The target is elongation factor P from the Telluria group, possibly a single domain of it.

Target sequence: MKFAKEIRVGNIIMVEDKPFIVLRSDVNGSSRTGFTYKWKMKNLLTGSPLENVFRGDDKFDVVVLDKKPVTYSYFADPLFVFMDEEYNQFEIEEENMGEAVNYLKDGMECEAVFYDGKAISVELPTTIARQIVYSEPAVKGNTSGNVTKEAKLENAIEGRNFSIQVPLFVSQDDVVEIDTRTHEFKKVVRG

Starting binder sequence: SEREEMRRQGELIVRYMRREAKEGKLNRKVLELFYMFSKKMMKKGFEKEMREAYELAKELLRQL

Folding the sequences together gives this model.
Amino acid sequence: MKFAKEIRVGNIIMVEDKPFIVLRSDVNGSSRTGFTYKWKMKNLLTGSPLENVFRGDDKFDVVVLDKKPVTYSYFADPLFVFMDEEYNQFEIEEENMGEAVNYLKDGMECEAVFYDGKAISVELPTTIARQIVYSEPAVKGNTSGNVTKEAKLENAIEGRNFSIQVPLFVSQDDVVEIDTRTHEFKKVVRG
Amino acid sequence: SEREEMRRQGELIVRYMRREAKEGKLNRKVLELFYMFSKKMMKKGFEKEMREAYELAKELLRQL
């Protein structure tokens, strides 16, 4: 258990026997009057928000979620199938995949996040490399400050090629690095 | 039932591998996963359900 004053954004705590991740913490007060902590939180199982105010001496059970390396293997609608290093299968429903579906590639490595023995989500690497399968032509008729264009990334599932903005010099078949949190182009990858 | 589910999974895996082979998109890592998974499940008593997936994955890996 930890005191509220020891809990930081990104920590996971139990509230009414449910796991919540702390998304934002606002601290008010002083050493003389005592500190209060206003937390914006999200239920990890349902996505529901919760906002509460606590004193620094309030105690909480901190949850450490288990994470395991897994490899994406295939989609069995509506389940995304992953396997761990021991070849155990884990299935994650599409509704729980979040934005990870935008970056799927057969055989990609990621981390499965477990709560109470159940895989509840996956975390992608922050930076990945993907081939451009379509890139808009650089259109000369629109020159007034357009420095980027639409490009589509390879994806394991036909028809799910995610679009990002890339510099005009990026071409189809280039391999680019992308930040999976911001969906932003980082650079063209060269051997 | 668990046996019916294993049969369904074996069929899906075979269909997936045949499609990817036809399109020239075979992935060695995924084939290795299918090979090891099917082998593991055969040892657990699902030989009939997984035999085709096992043999196909094995053959495709040999070709790569």

All structures and outcomes here are computed predictions rather than measurements, and real binding may differ.

## Candidate 1: N27D

The first swap is N27D, in the loop between the binder's first two helices. N27 rests against the target's D106 and hydrogen-bonds to its backbone.

The predicted effect on binding is detrimental, and the starting sequence remains the working design. The variant has no reliable placement on the target, so its contacts cannot be read. Aspartate is nearly the same shape as asparagine, but it cannot donate a hydrogen bond and it brings a negative charge beside D106. Repulsion is a plausible cause.

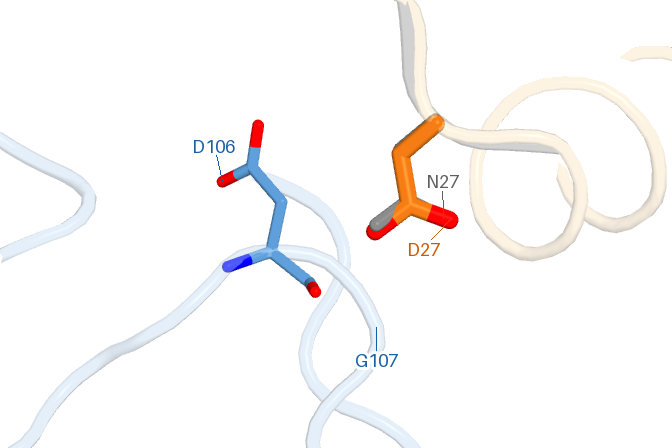
N27D near the target's D106 and G107, with the variant laid onto the earlier design's pose, the old side chain gray, the new one orange and target residues blue. Here and below, any dashes link polar atoms that lie close in one sampled model; a bond that most other predictions lack is treated as absent in the text.

## Candidate 2: N27F+F34D

N27F+F34D changes the same loop contact with D106, along with a helix 2 ring that lies against the target's Y74 and M83.

Should both swaps be made, recognition of the target is expected to deteriorate, so neither is kept. Again the binder's position is uncertain. A bulky ring replaces a small polar group at one site and a charge replaces a hydrophobic contact at the other. Either could be responsible.

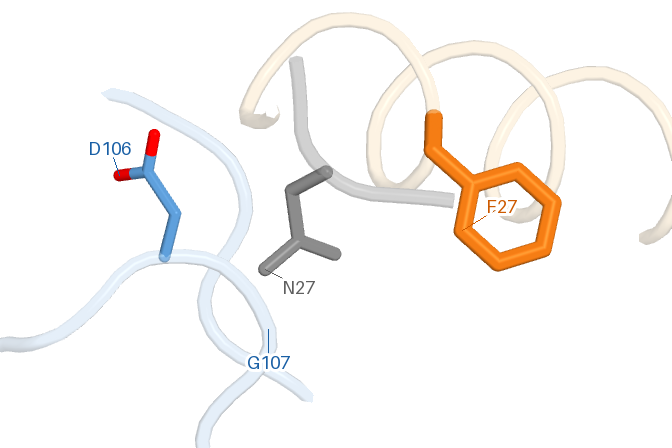
N27F near the target's D106 and G107, with the variant laid onto the earlier design's pose.

## Candidate 3: E23R+F37K

In E23R+F37K, the binder's E23, on helix 1, has no consistent partner on the target. F37, on helix 2, touches the target's M83 and Q89.

Upon these swaps, the complex is predicted to form more readily, and this becomes the working design. R23 finds no consistent partner here either. K37 lies along M83 and Y87 and hydrogen-bonds to the Y87 backbone. Meanwhile, the binder's L33 loses contact with M83, and its K40 loses a hydrogen bond to the target's N88.

Lysine may suit this spot because its hydrocarbon stem can cover nonpolar surface while its tip reaches a polar group. Both swaps also make the binder more positive against a face with several acidic residues. The gain belongs to the pair.

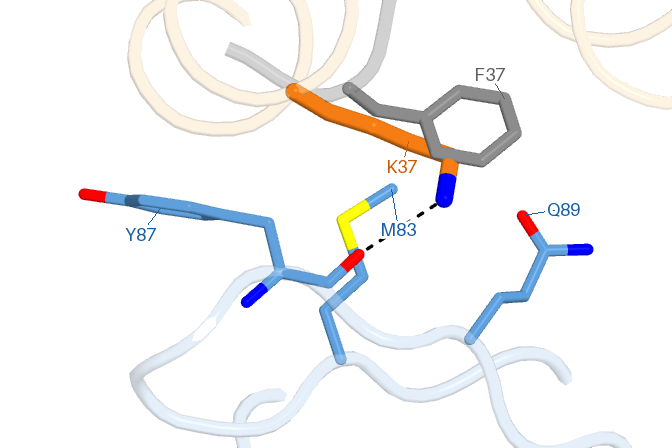
F37K with the target's M83, Y87 and Q89.

## Candidate 4: L12D

L12D alters a helix 1 leucine that leans on the target's Y74.

The predicted annotation for L12D is affinity-enhancing, and the swap joins the working design. D12 only grazes Y74, so the contacts do not explain the gain. A hydrophobic residue touching an aromatic ring evidently need not be an asset.

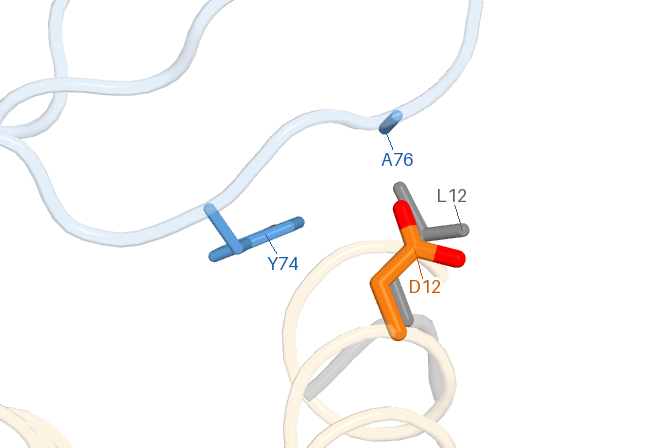
L12D with the target's Y74 and A76.

## Candidate 5: K37Y

K37Y replaces the binder lysine that covers the target's M83 and Y87 and bonds to the Y87 backbone.

In summary, predicted binding moves sharply downward, and K37 stays. No dependable bound arrangement emerges. The starting design accommodates phenylalanine here, so a ring alone is not the explanation. Tyrosine's rigid ring, lengthened by a hydroxyl, may fit poorly where a flexible chain can adjust.

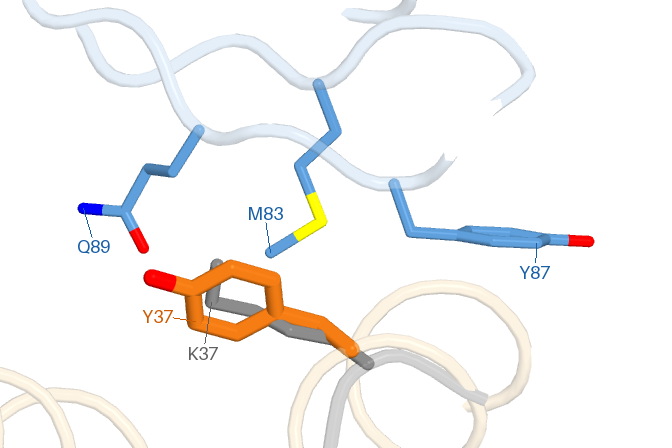
K37Y with the target's M83, Y87 and Q89.

## Candidate 6: F34N

F34N acts on helix 2, where the working design's F34 sits against the target's S73, Y74 and M83.

The computed effect on binding is favorable, and N34 is carried forward. It hydrogen-bonds to S73, and other contacts shift around it. On binder helix 1, D12 now touches the target's A76 and I13 meets Y74. The binder's K37 trades its bond to the Y87 backbone for one to Q89.

A small neutral amide is a natural partner for a serine hydroxyl, and removing the ring may let helix 1 settle closer. The earlier loss with N27F+F34D therefore does not show that position 34 needs a ring.

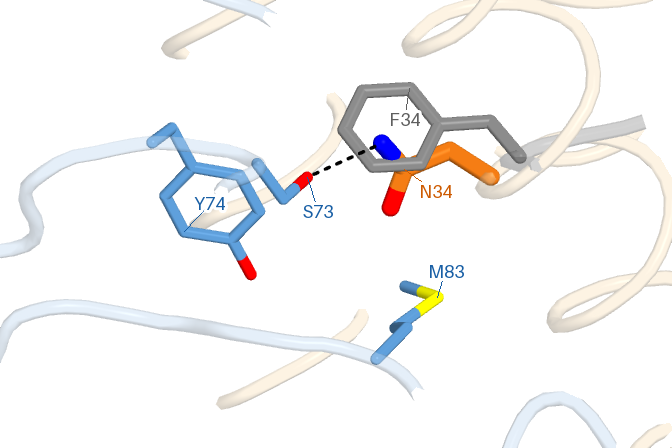
F34N with the target's S73, Y74 and M83.

## Candidate 7: K29M+M36V

K29M+M36V changes two helix 2 residues. K29 runs past the target's T71, G107 and E109 and forms a salt bridge with E109, while M36 touches the target's Y87.

With these swaps, recognition is expected to deteriorate greatly, and the working design is unchanged. M29 retains only the G107 contact, and V36 still reaches Y87. The binder's E20 is no longer close to the like-charged D106, but any relief is insufficient.

The lost salt bridge is a likely cost, since methionine has roughly lysine's reach without its charge. Valine also favors a helix less than methionine does, so both swaps may contribute.

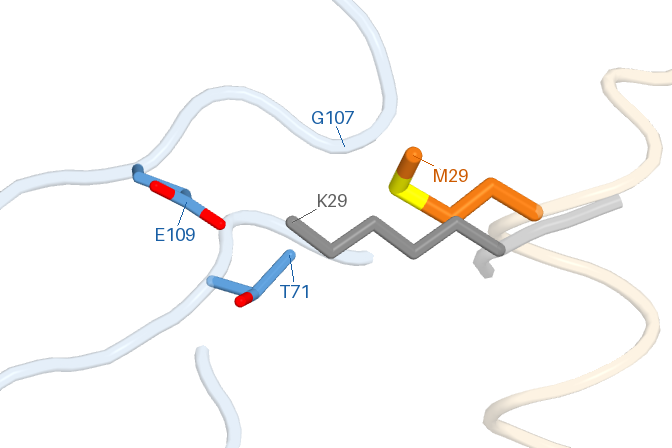
K29M with the target's T71, G107 and E109.

## Candidate 8: G10A

G10A adds a methyl group to a helix 1 position that makes no lasting contact with the target.

Upon this swap, the complex is predicted to form about as readily, and G10 is retained. A10 also stays clear of the target, although the binder's K37 gains contact with Q89 and loses it with Y87. Alanine generally stabilizes helices relative to glycine, but no binding benefit shows in this prediction.

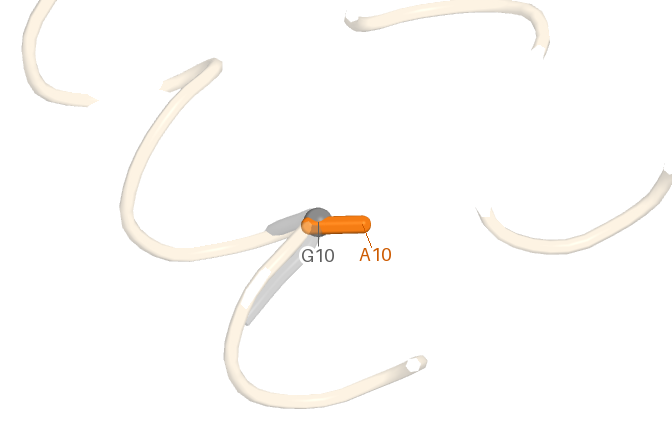
G10A, with no target residue close enough to be drawn.

## Candidate 9: V30Y

V30Y concerns a compact helix 2 residue nestled against the target's S73 and D106.

The annotation for V30Y is strongly affinity-reducing in the prediction, so valine stays. The variant cannot be placed on the target with confidence. The likely reason is crowding: a space that suits valine may have no room for a tyrosine ring unless the helix moves away.

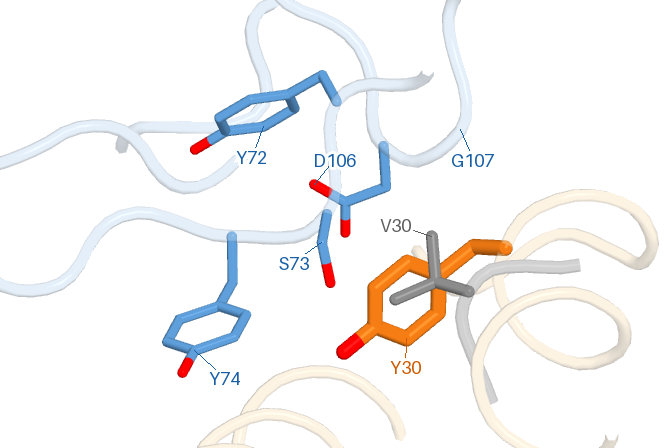
V30Y with the target's Y72, S73, Y74, D106 and G107.

## Candidate 10: M50F

M50F lies in binder helix 3, where M50 has no regular contact with the target.

In summary, predicted binding shows essentially no change, and the swap is not adopted. F50 remains off the interface, which probably explains the tolerance. The binder's K37 loses its contact with the target's Y87 at no evident cost.

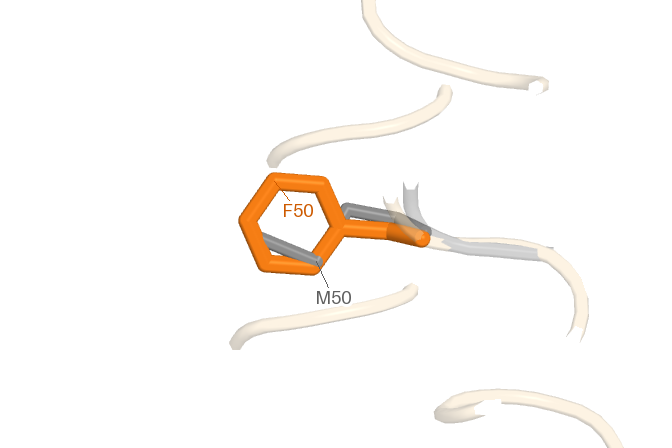
M50F, with no target residue near enough to show.

## Candidate 11: Q63E

Q63E introduces a negative charge near the end of binder helix 3, at a residue that does not engage the target.

The expected effect on binding is neutral, and the working design keeps Q63. E63 has no steady partner either, and is presumably too far from the target's acidic groups to matter.

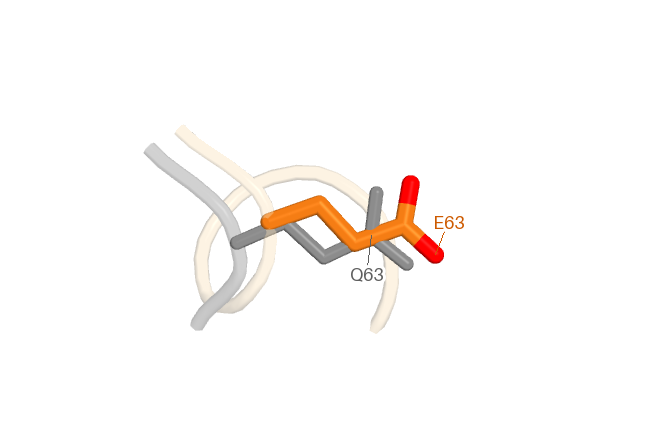
Q63E, with no target residue in drawing range.

## Candidate 12: Y16G+K37M

Y16G+K37M involves both contacting helices. The binder's Y16 lies against the target's Y74 and hydrogen-bonds to D106. K37 touches M83 and Y87 and hydrogen-bonds to Q89.

Should this pair be introduced, predicted recognition falls steeply, and both swaps are dropped. The binder has no well-defined position on the target. Glycine removes the whole side chain and can loosen a helix, while methionine keeps a flexible chain but lacks the charged tip. Y16G looks the more disruptive, though this candidate cannot separate them.

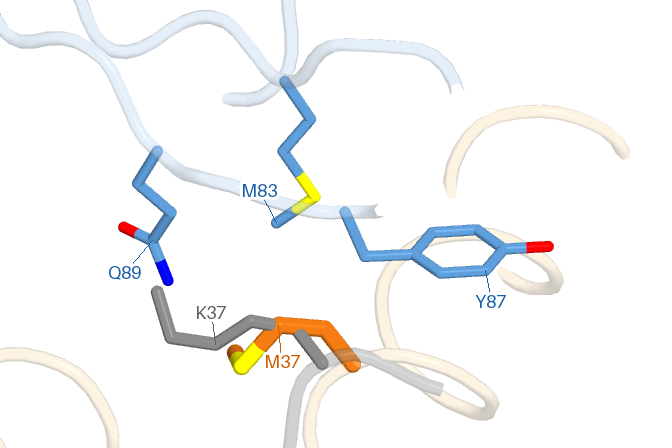
K37M with the target's M83, Y87 and Q89.

## Candidate 13: M36V+K40S

M36V+K40S shortens two helix 2 side chains. M36 touches the target's Y87, and K40 now hydrogen-bonds to the backbone of its E86.

Upon these swaps, the complex is predicted to form less readily, and neither is kept. V36 holds on to Y87, but S40 makes no stable contact, and the binder's K37 slips off Y87. Serine is probably too short to reach E86. M36V appears in two losing pairs but never alone, so its own cost is unknown.

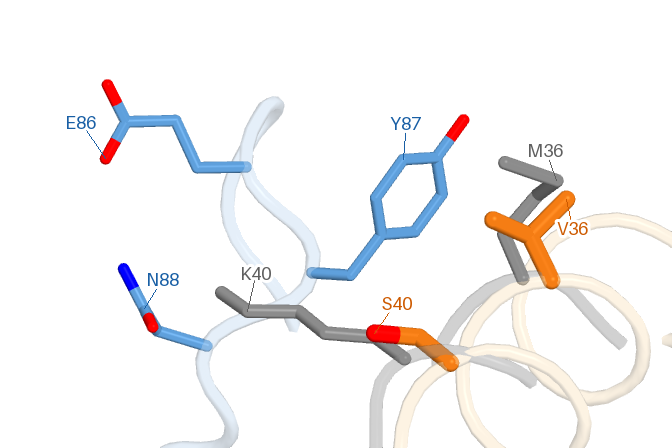
M36V+K40S with the target's E86, Y87 and N88.

## Candidate 14: K37L

K37L returns to the binder lysine that contacts the target's M83 and Y87 and bonds to Q89.

The computed annotation is affinity-neutral, so the working design retains K37. L37 nestles against M83, Y87 and Q89, and the binder's L33 regains M83. Added nonpolar contact may offset the missing hydrogen bond. A positive charge thus seems optional here, which adds to the suspicion on Y16G in candidate 12.

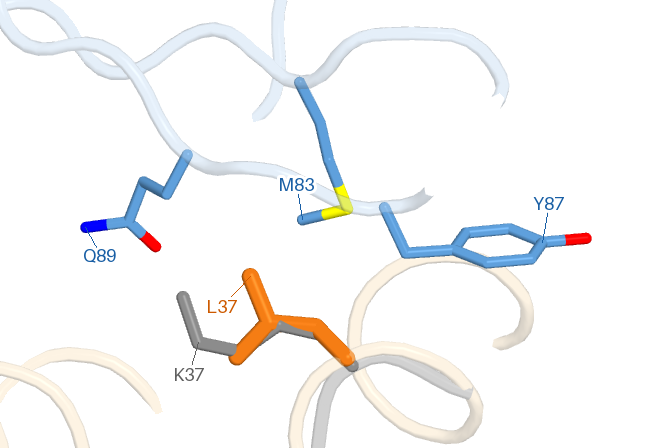
K37L with the target's M83, Y87 and Q89.

## Candidate 15: Y16F

Y16F removes the hydroxyl with which the binder's Y16 bonds to the target's D106, leaving the ring that meets Y74.

In summary, predicted binding stays about level, and Y16 is retained. F16 keeps the Y74 contact. The hydrogen bond to D106 disappears, as does the one from the binder's N27 to the D106 backbone. The ring probably matters more than these bonds, and the N27D loss now looks more like a matter of charge.

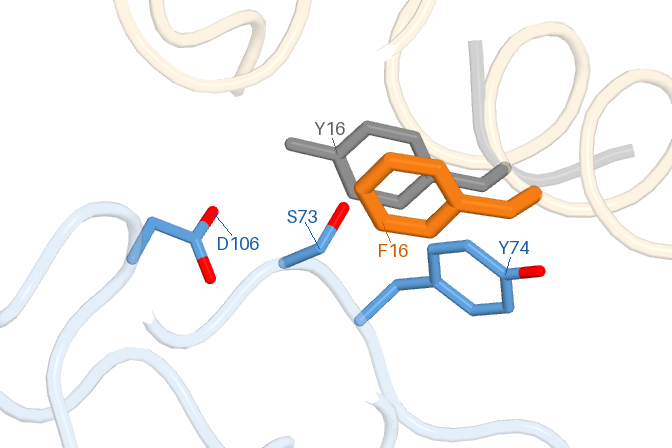
Y16F with the target's S73, Y74 and D106.

## The resulting design

The best design overall is candidate 6, which carries L12D+E23R+F34N+F37K. Its predicted binding is far better than that of the start, and its interface is modelled with confidence.

Final binder sequence: SEREEMRRQGEDIVRYMRREAKRGKLNRKVLELNYMKSKKMMKKGFEKEMREAYELAKELLRQL

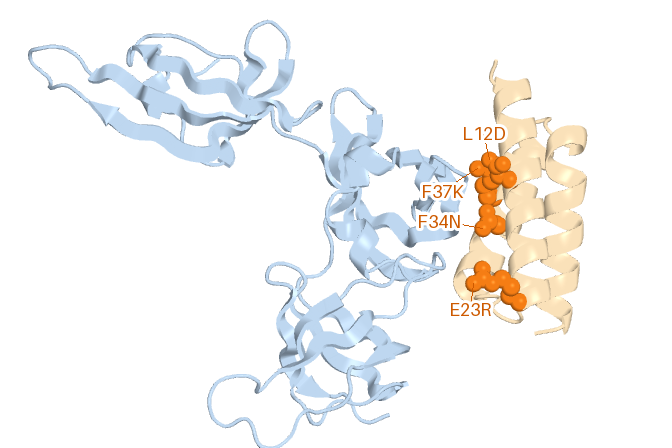
The whole final complex, with the target pale blue, the binder pale orange and the side chains that differ from the start as orange spheres.

## What this target wants

The predictions favor a binder that lays two helices across the target's strands. On helix 1, they favor an aromatic ring at position 16, tyrosine or phenylalanine, against the target's Y74. I13 and D12 share that ring, and aspartate is preferred to leucine at 12. In the connecting loop, neutral N27 suits the target's D106.

On helix 2, they favor compact valine at 30 and a small amide at 34 to bond with the target's S73. Position 37 accepts lysine or leucine against the target's M83, Y87 and Q89, while the binder's L33 and M36 also cover Y87.

Long basic side chains appear useful around the acidic rim. In the final model, the binder's R8, R23 and K29 form salt bridges with the target's E91, E158 and E109, respectively, and K40 reaches the E86 backbone. None of these was changed on its own. The tested positions 10, 50 and 63 lie off the interface and make little difference.

The predictions argue against aspartate at 27 and tyrosine at 30 or 37. Less certainly, since the evidence comes from paired swaps, they disfavor removing the ring at 16 or the lysines at 29 and 40.